# Redesigning an antibody Fv against a HeH/LEM domain-containing protein

The target was a HeH/LEM domain-containing protein from Burkholderiales: MEQVETMKVKSSDSATQGDFVLINKSDFNAEVHELFDPNGVTKKAMNVEEIKAALAAKNIVIPDGVTKKADLQALLDAANQENK

The starting Fv, numbered sequentially along each chain (H: heavy, L: light, target residues unprefixed), was: VH: DVQLQESGPSLVKPSQTLSLTCSVTGDSITGKIWSWIRKFPGNRLEYMGYVLSESIKYYNPSLKSRISITRDTSKNQYYLDLNSVTTEDTATYYCANYFFKYWGQGTLVTVSA VL: DIVLTQSPATLSVTPGNSVSLSCRASQSVGNYLHWYQQKSHESPRLLIKAASTLESGIPSRFSGSGSGTDFTLSINSVETEDFGMYFCQQRGGNPLTFGGGTKLEIK

Computed backbone of the complex, before any changes:
Amino acid sequence: MEQVETMKVKSSDSATQGDFVLINKSDFNAEVHELFDPNGVTKKAMNVEEIKAALAAKNIVIPDGVTKKADLQALLDAANQENK
Amino acid sequence: DVQLQESGPSLVKPSQTLSLTCSVTGDSITGKIWSWIRKFPGNRLEYMGYVLSESIKYYNPSLKSRISITRDTSKNQYYLDLNSVTTEDTATYYCANYFFKYWGQGTLVTVSA
Amino acid sequence: DIVLTQSPATLSVTPGNSVSLSCRASQSVGNYLHWYQQKSHESPRLLIKAASTLESGIPSRFSGSGSGTDFTLSINSVETEDFGMYFCQQRGGNPLTFGGGTKLEIK
């Protein structure tokens, strides 16, 4: 049995997974994962392309000139609330 | 629950600005996407645009130079301004959320000399 | 713009019979096609989202099918309350567009 190096990243579902999950170090992706800080709270980060893909999947029109990650994330958050 | 109601003038003269208000009750408008749609005589519907915030607004390219959608969160209202109107802008105007589950009752605006 | 062509423009039906309404898109919209009903003097009402998902509170006699460019709204055993206009609407491309509508009327 081969041992694989792992690292702690912040959990996306702390109620069922606890505050962190283990992943292989080779699977770490800073656009999706955030390192676990035992004294902090984190949330999953998406990159701009992932946010745009999620918006497209939810049928959201992205306005011309809306390019900042924070603005795209706000649009996605609003869409998720309305589509529930 | 969530209710939307359009208000504004029913008659506007050509070349003027058509200004409408959508009053939202039963929920806060903050953090949500709010739309304007219009229905022409003959039943053709056109999506006009939306507002989420002061920096996040979408306008249909067919209207881009004439349309403005704004909001006032303290009044829980959002607004449509359509400038330089012609008789071809005569329509019933609706406010709605982005996914068109909630609609206002619609308000007929006639553009006539 | 993506053009949605609805046919027929008018469909006359005797209550109790079943009907199908067509919506054709000028290019693929995937399953991002939605159906609305609008009765006289009322706001549009969402019936079917994402081609085939029935909206909560809509009677099960309504159903939707299709993907890509060809879509169908079916009404099994039409009731008198079903008469009115039916619109398809796409969210697969910008700007959002609506079909020209089908008027469902009593035969």

Nobody measured binding here; every structure and outcome came from computational prediction.

## H:I33F/H:F99M

The first candidate, H:I33F/H:F99M, was predicted to be unfavorable for binding. In CDR-H1, H:I33 had rested against L75 and A78, its backbone hydrogen-bonded to E82. Phenylalanine reached more of that helix but lost the bond. In CDR-H3, H:F99 had met I60, A79, E82 and N83, whereas flexible methionine kept only E82. Either loss could have mattered, and the starting design remained the template, our best so far.

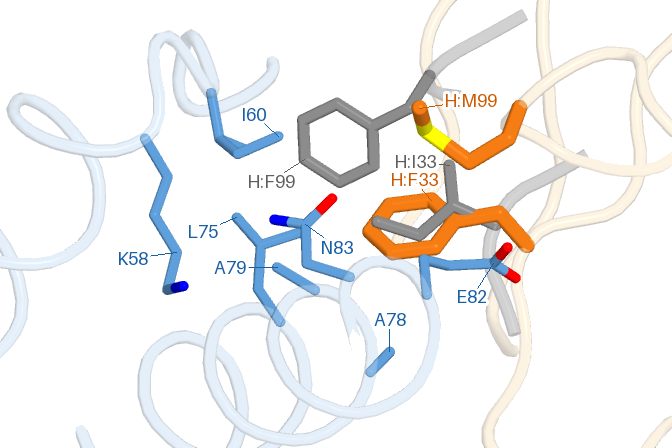
H:I33F/H:F99M near I60, L75 and E82, with old side chains gray, new ones orange and target residues blue. Here and below, any dashes link polar atoms that lie close in one sampled model; the text goes by what most predictions agree on, which may be fewer bonds.

## H:I33V/H:Y58S

For H:I33V/H:Y58S, the computed verdict was strongly destabilizing for binding. Both replacements shortened side chains that had touched the target: H:I33 at L75 and A78, and H:Y58, in CDR-H2, at V61 and P63. Lost hydrophobic surface was a plausible cause, but no reliable pose emerged to confirm it.

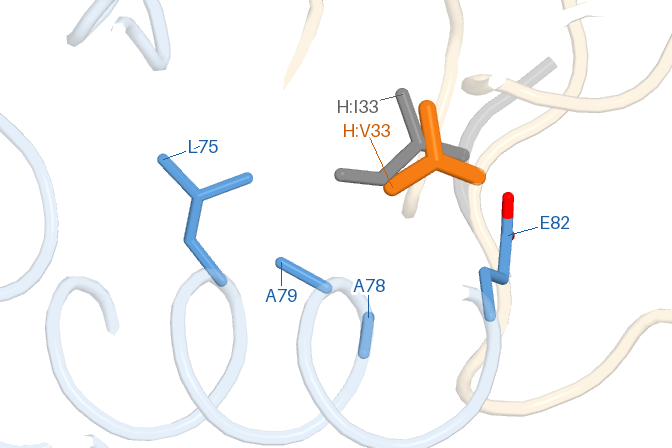
H:I33V beside L75, A78, A79 and E82.

## H:K32F/H:L52E

With H:K32F/H:L52E, the Fv was expected to bind far more loosely. H:K32 in CDR-H1 had only grazed A78, Q81 and E82, while H:L52 in CDR-H2 had covered A74, L75 and A78. A carboxylate on that nonpolar patch was probably costly, although the complex was too uncertain to assign blame.

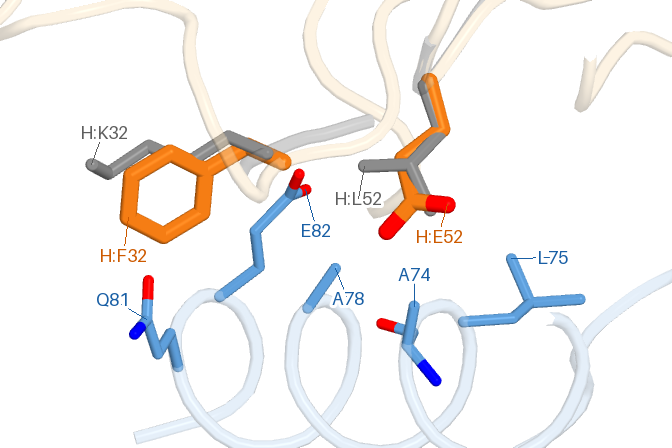
H:K32F/H:L52E laid onto the template's pose, near A74, L75, A78 and E82.

## H:I33S/H:F99L

H:I33S/H:F99L was modelled as a badly impaired binder. Small, polar serine replaced the isoleucine facing L75 and A78, and leucine replaced the ring beside I60 and A79. The candidate could not be placed reliably, so thinner packing remained an inference.

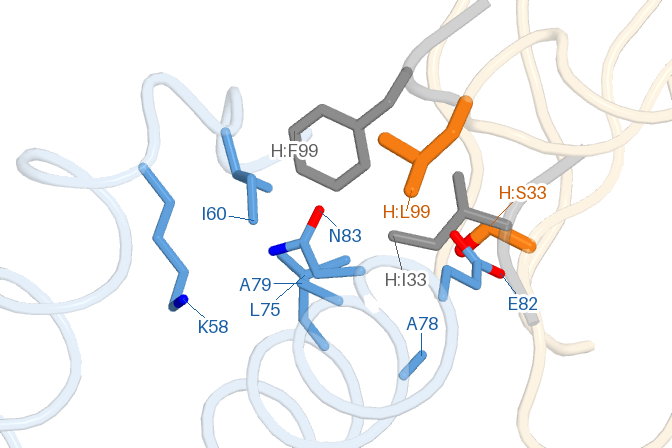
H:I33S/H:F99L with I60, L75, A78, A79 and E82.

## L:Y32W/L:E55A

The prediction for L:Y32W/L:E55A was favorable. In CDR-L1, tyrosine had lain against N59, and the larger indole spanned both K58 and N59. Position L:55, in CDR-L2, made no lasting contact before or after. Broader packing was the likelier explanation, though removing a negative charge might also have helped. Both replacements entered the template.

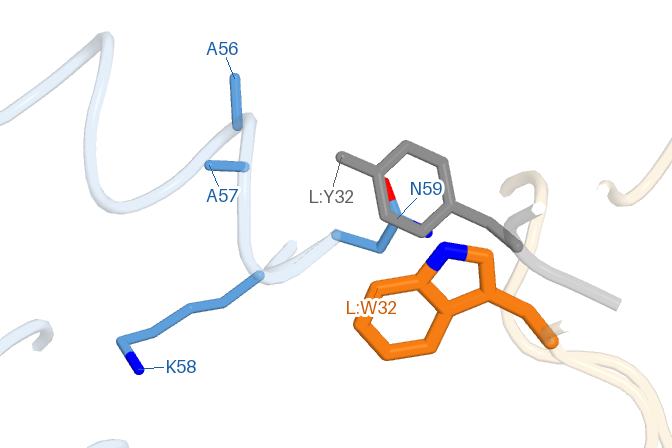
L:Y32W beside A56, A57, K58 and N59.

## H:K101L/L:G92H

H:K101L/L:G92H was computed to destabilize binding. In CDR-H3, leucine gave up the lysine's glancing contact with K84. In CDR-L3, histidine merely brushed N59, as glycine had. Elsewhere H:I33 slipped off A79, but these small differences did not clearly explain the result.

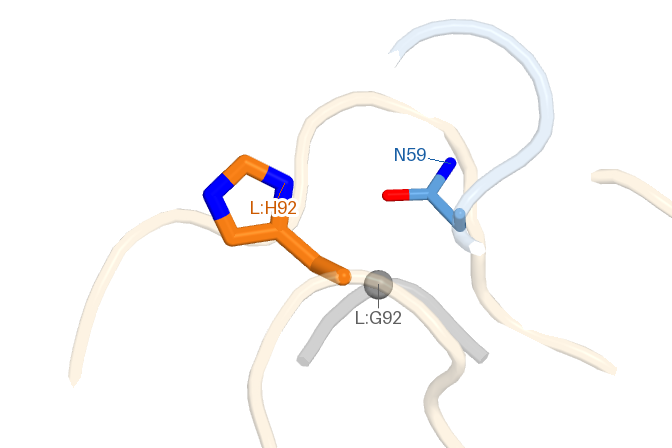
L:G92H next to N59.

## H:I33R/H:Y58L

With H:I33R/H:Y58L, the Fv was predicted to bind more tightly. Arginine surrendered the isoleucine's contacts with L75, A78 and A79, but kept the backbone hydrogen bond to E82 and added a salt bridge to it. H:L58 covered V61 and P63, as tyrosine had.

Farther off, L:N31 gained a hydrogen bond to N29, while H:Y50 let go of V61 and P63. Charge pairing plausibly outweighed the lost packing, although neither replacement was tested alone. Both were carried into the template.

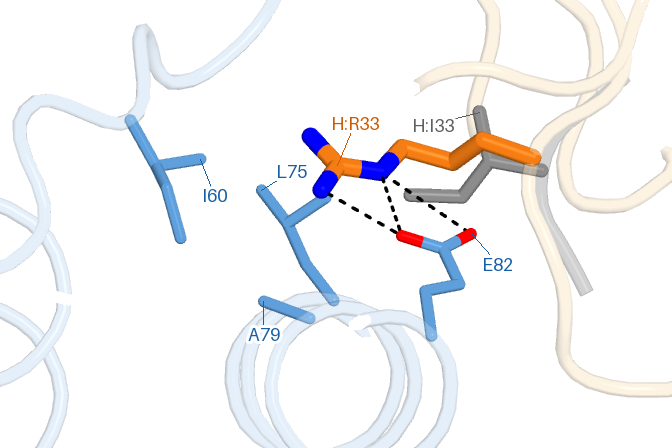
H:I33R near L75, A79 and E82, with the old binder laid onto the new pose.

## H:L52V/L:R91S

H:L52V/L:R91S gave an impaired binder in the prediction. The shorter valine no longer reached L75 and A78. In CDR-L3, serine preserved the backbone hydrogen bond to N59 but could not replace the arginine's salt bridge with E31. Each chain had thus lost an interaction, and either might have been responsible.

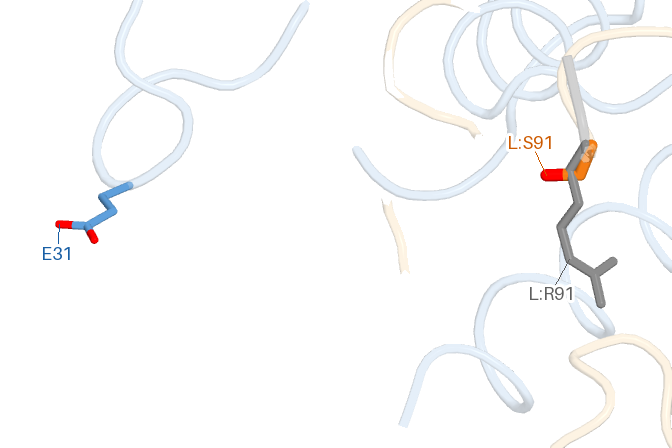
L:R91S next to E31.

## H:R33I/L:W32F

H:R33I/L:W32F was modelled as unfavorable. Isoleucine recovered L75 and A78 at the price of the E82 salt bridge. The template's L:W32 by now spread across N29, E31, K58 and N59, whereas phenylalanine met just A57 and N59. H:Y50 regained contacts, apparently without making up the difference.

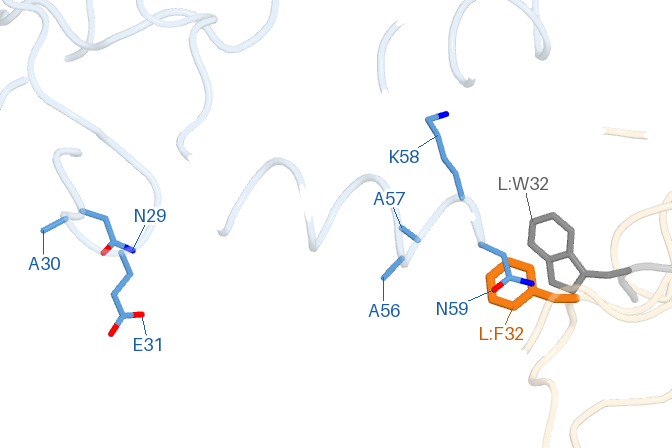
L:W32F among N29, E31, A57, K58 and N59.

## H:L58I/H:F99D

The predicted verdict on H:L58I/H:F99D was destabilizing for binding. Isoleucine held V61 and P63 much as leucine had. Aspartate, however, replaced a ring lying against E31 and E82 and brought a negative charge close to E82. Repulsion between the acids seemed the likeliest cause.

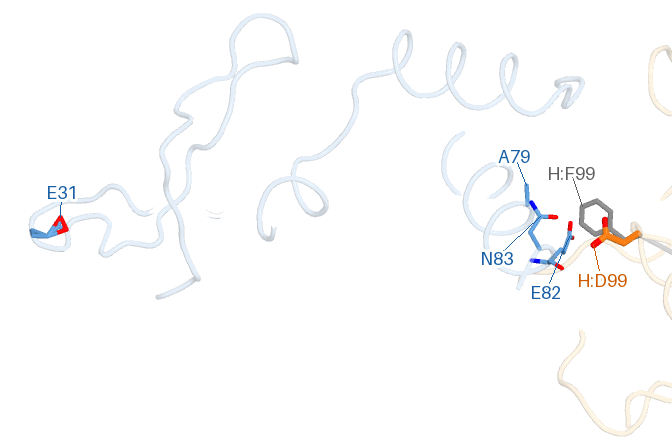
H:F99D with E31, A79, E82 and N83.

## L:W32T/L:T53Y

L:W32T/L:T53Y was expected to bind about as well as the template, which stayed unchanged. Threonine lost the indole's contacts with N29, E31, K58 and N59, and tyrosine in CDR-L2 lost the contact L:T53 had made with V32. The contacts did not explain this tolerance, which cautioned against calling the tryptophan essential.

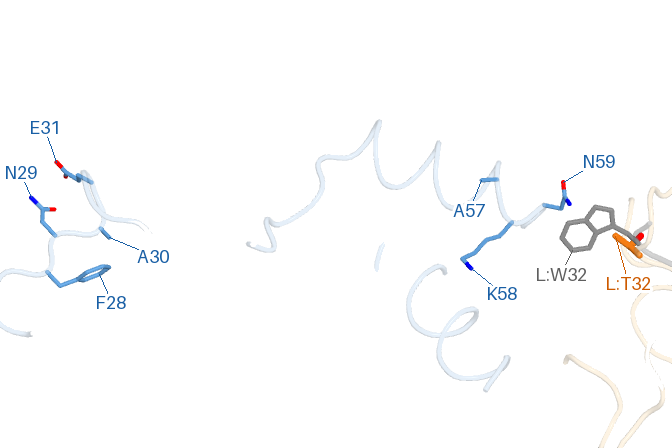
L:W32T near N29, E31, K58 and N59.

## H:S55A/H:L58F

H:S55A/H:L58F was computed to be an impaired binder. Both positions lay in CDR-H2. Alanine lacked the hydroxyl of H:S55, and the hydrogen bond to D71 disappeared. Phenylalanine only skimmed P63, where leucine had covered V61 and P63. Since tyrosine had fitted there earlier, a ring was not necessarily the problem.

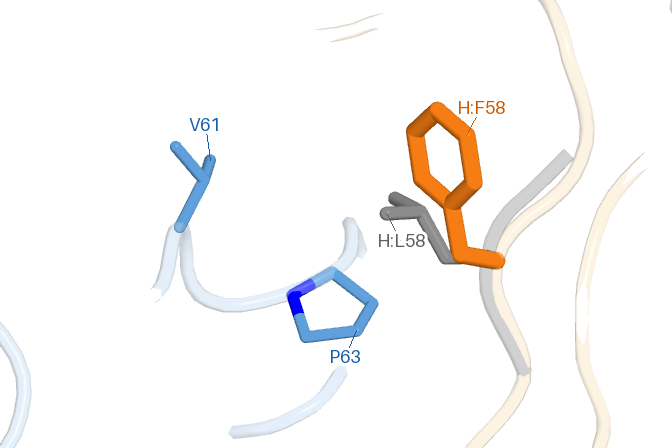
H:L58F beside V61 and P63.

## H:R33I/H:K57L

The prediction for H:R33I/H:K57L was unfavorable. Isoleucine touched A78 and retained the backbone hydrogen bond to E82, but the salt bridge was gone. Position H:57, in CDR-H2, hardly reached P63 with either side chain. That made loss of the arginine the more probable cause, though both replacements removed positive charge.

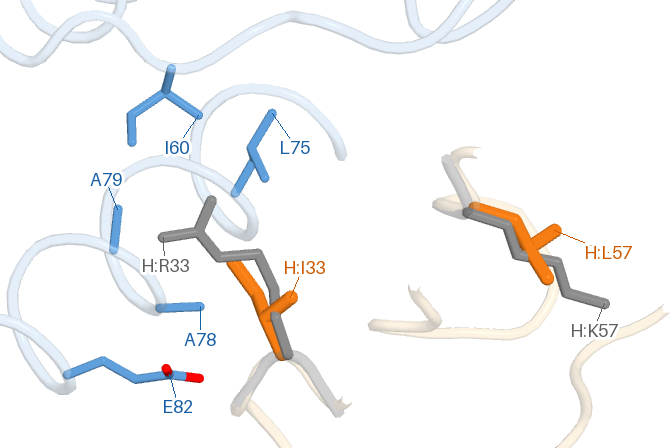
H:R33I/H:K57L with L75, A78, A79 and E82.

## L:N31R/L:W32Y

L:N31R/L:W32Y was modelled as roughly neutral for binding, and the template was kept. In CDR-L1, L:N31 had hydrogen-bonded to N29 and the backbone of D27, while arginine found no stable partner. Tyrosine retained only N59 from the tryptophan's footprint. Again, contacts with this target loop appeared dispensable, for no evident structural reason.

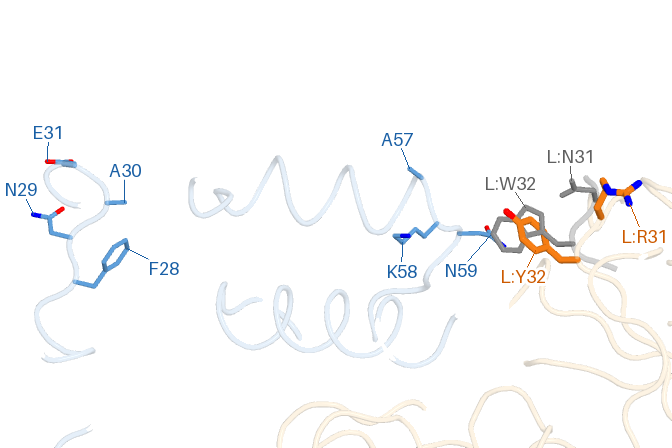
L:N31R/L:W32Y near F28, N29, E31 and N59.

## H:R33I/L:W32Y

With H:R33I/L:W32Y, the Fv was predicted to bind more loosely. The pose shifted, and isoleucine returned to L75 and A78 without the E82 salt bridge. Tyrosine left N29, E31 and K58, lay against A56 and N59, and hydrogen-bonded to the A56 backbone. Because the previous candidate had tolerated that tyrosine, suspicion again fell on losing H:R33.

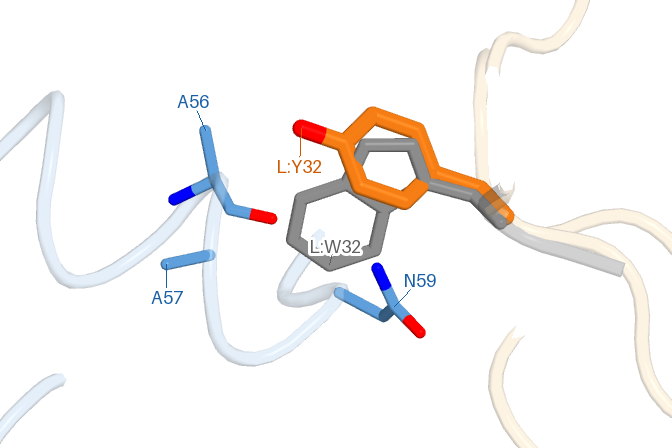
L:W32Y beside A56, A57 and N59, with the old binder laid onto the new pose.

## H:R33E/L:W32H

H:R33E/L:W32H was predicted to be a severely impaired binder. In a shifted pose, glutamate lost all of the arginine's interactions with E82 and only grazed L75 and A78. Histidine kept just N59 of the indole's partners. Reversing the charge opposite E82 was probably the main penalty, though histidine's share was unknown.

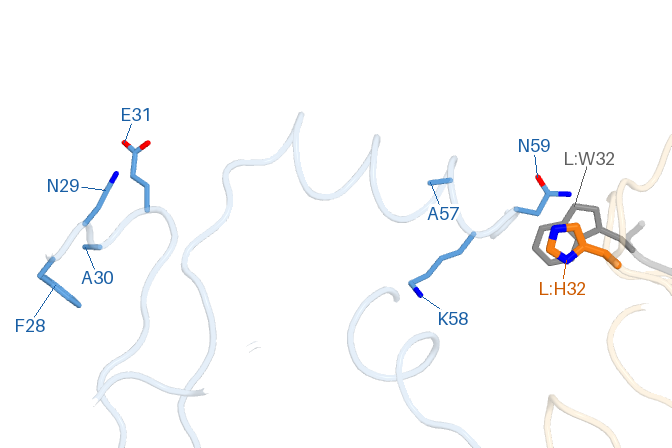
L:W32H among N29, E31, K58 and N59.

## The design with H:I33R/H:Y58L/L:Y32W/L:E55A

The best design overall carried H:I33R/H:Y58L/L:Y32W/L:E55A. It was predicted to bind better than the start, and its interface was modelled with moderate confidence.

Its sequence was: VH: DVQLQESGPSLVKPSQTLSLTCSVTGDSITGKRWSWIRKFPGNRLEYMGYVLSESIKLYNPSLKSRISITRDTSKNQYYLDLNSVTTEDTATYYCANYFFKYWGQGTLVTVSA VL: DIVLTQSPATLSVTPGNSVSLSCRASQSVGNWLHWYQQKSHESPRLLIKAASTLASGIPSRFSGSGSGTDFTLSINSVETEDFGMYFCQQRGGNPLTFGGGTKLEIK

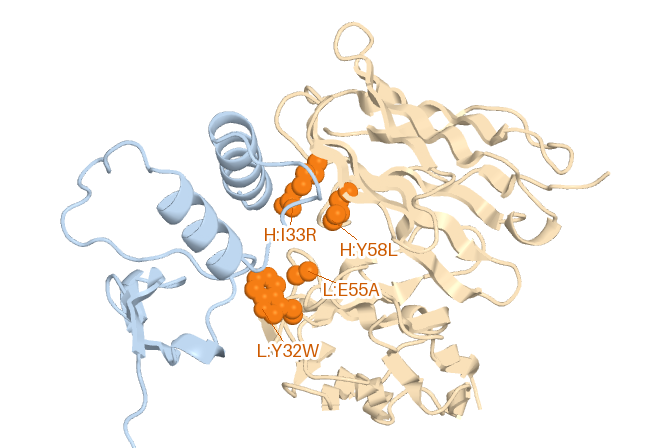
The whole final complex, target pale blue and binder pale orange, with the side chains of H:I33R/H:Y58L/L:Y32W/L:E55A as orange spheres.

So what did this target want? Replacements always came in pairs, so each lesson was an inference. Most consistently, the predictions favored arginine at H:33, paired with E82. Around it, they favored leucine at H:52 against L75 and A78, a hydrogen-bonding serine at H:55 for D71, a hydrophobic side chain such as leucine at H:58 over V61 and P63, and phenylalanine at H:99.

On the light chain, they favored keeping L:R91 opposite E31. Tryptophan at L:32 made broad contacts, yet candidates with threonine or tyrosine there fared about equally while H:R33 remained.

The predictions argued against acids at H:33, H:52 or H:99, and against trimming the side chains that covered the target's nonpolar patches. On balance, they favored meeting the target's glutamates with positive charge while preserving the hydrophobic packing nearby.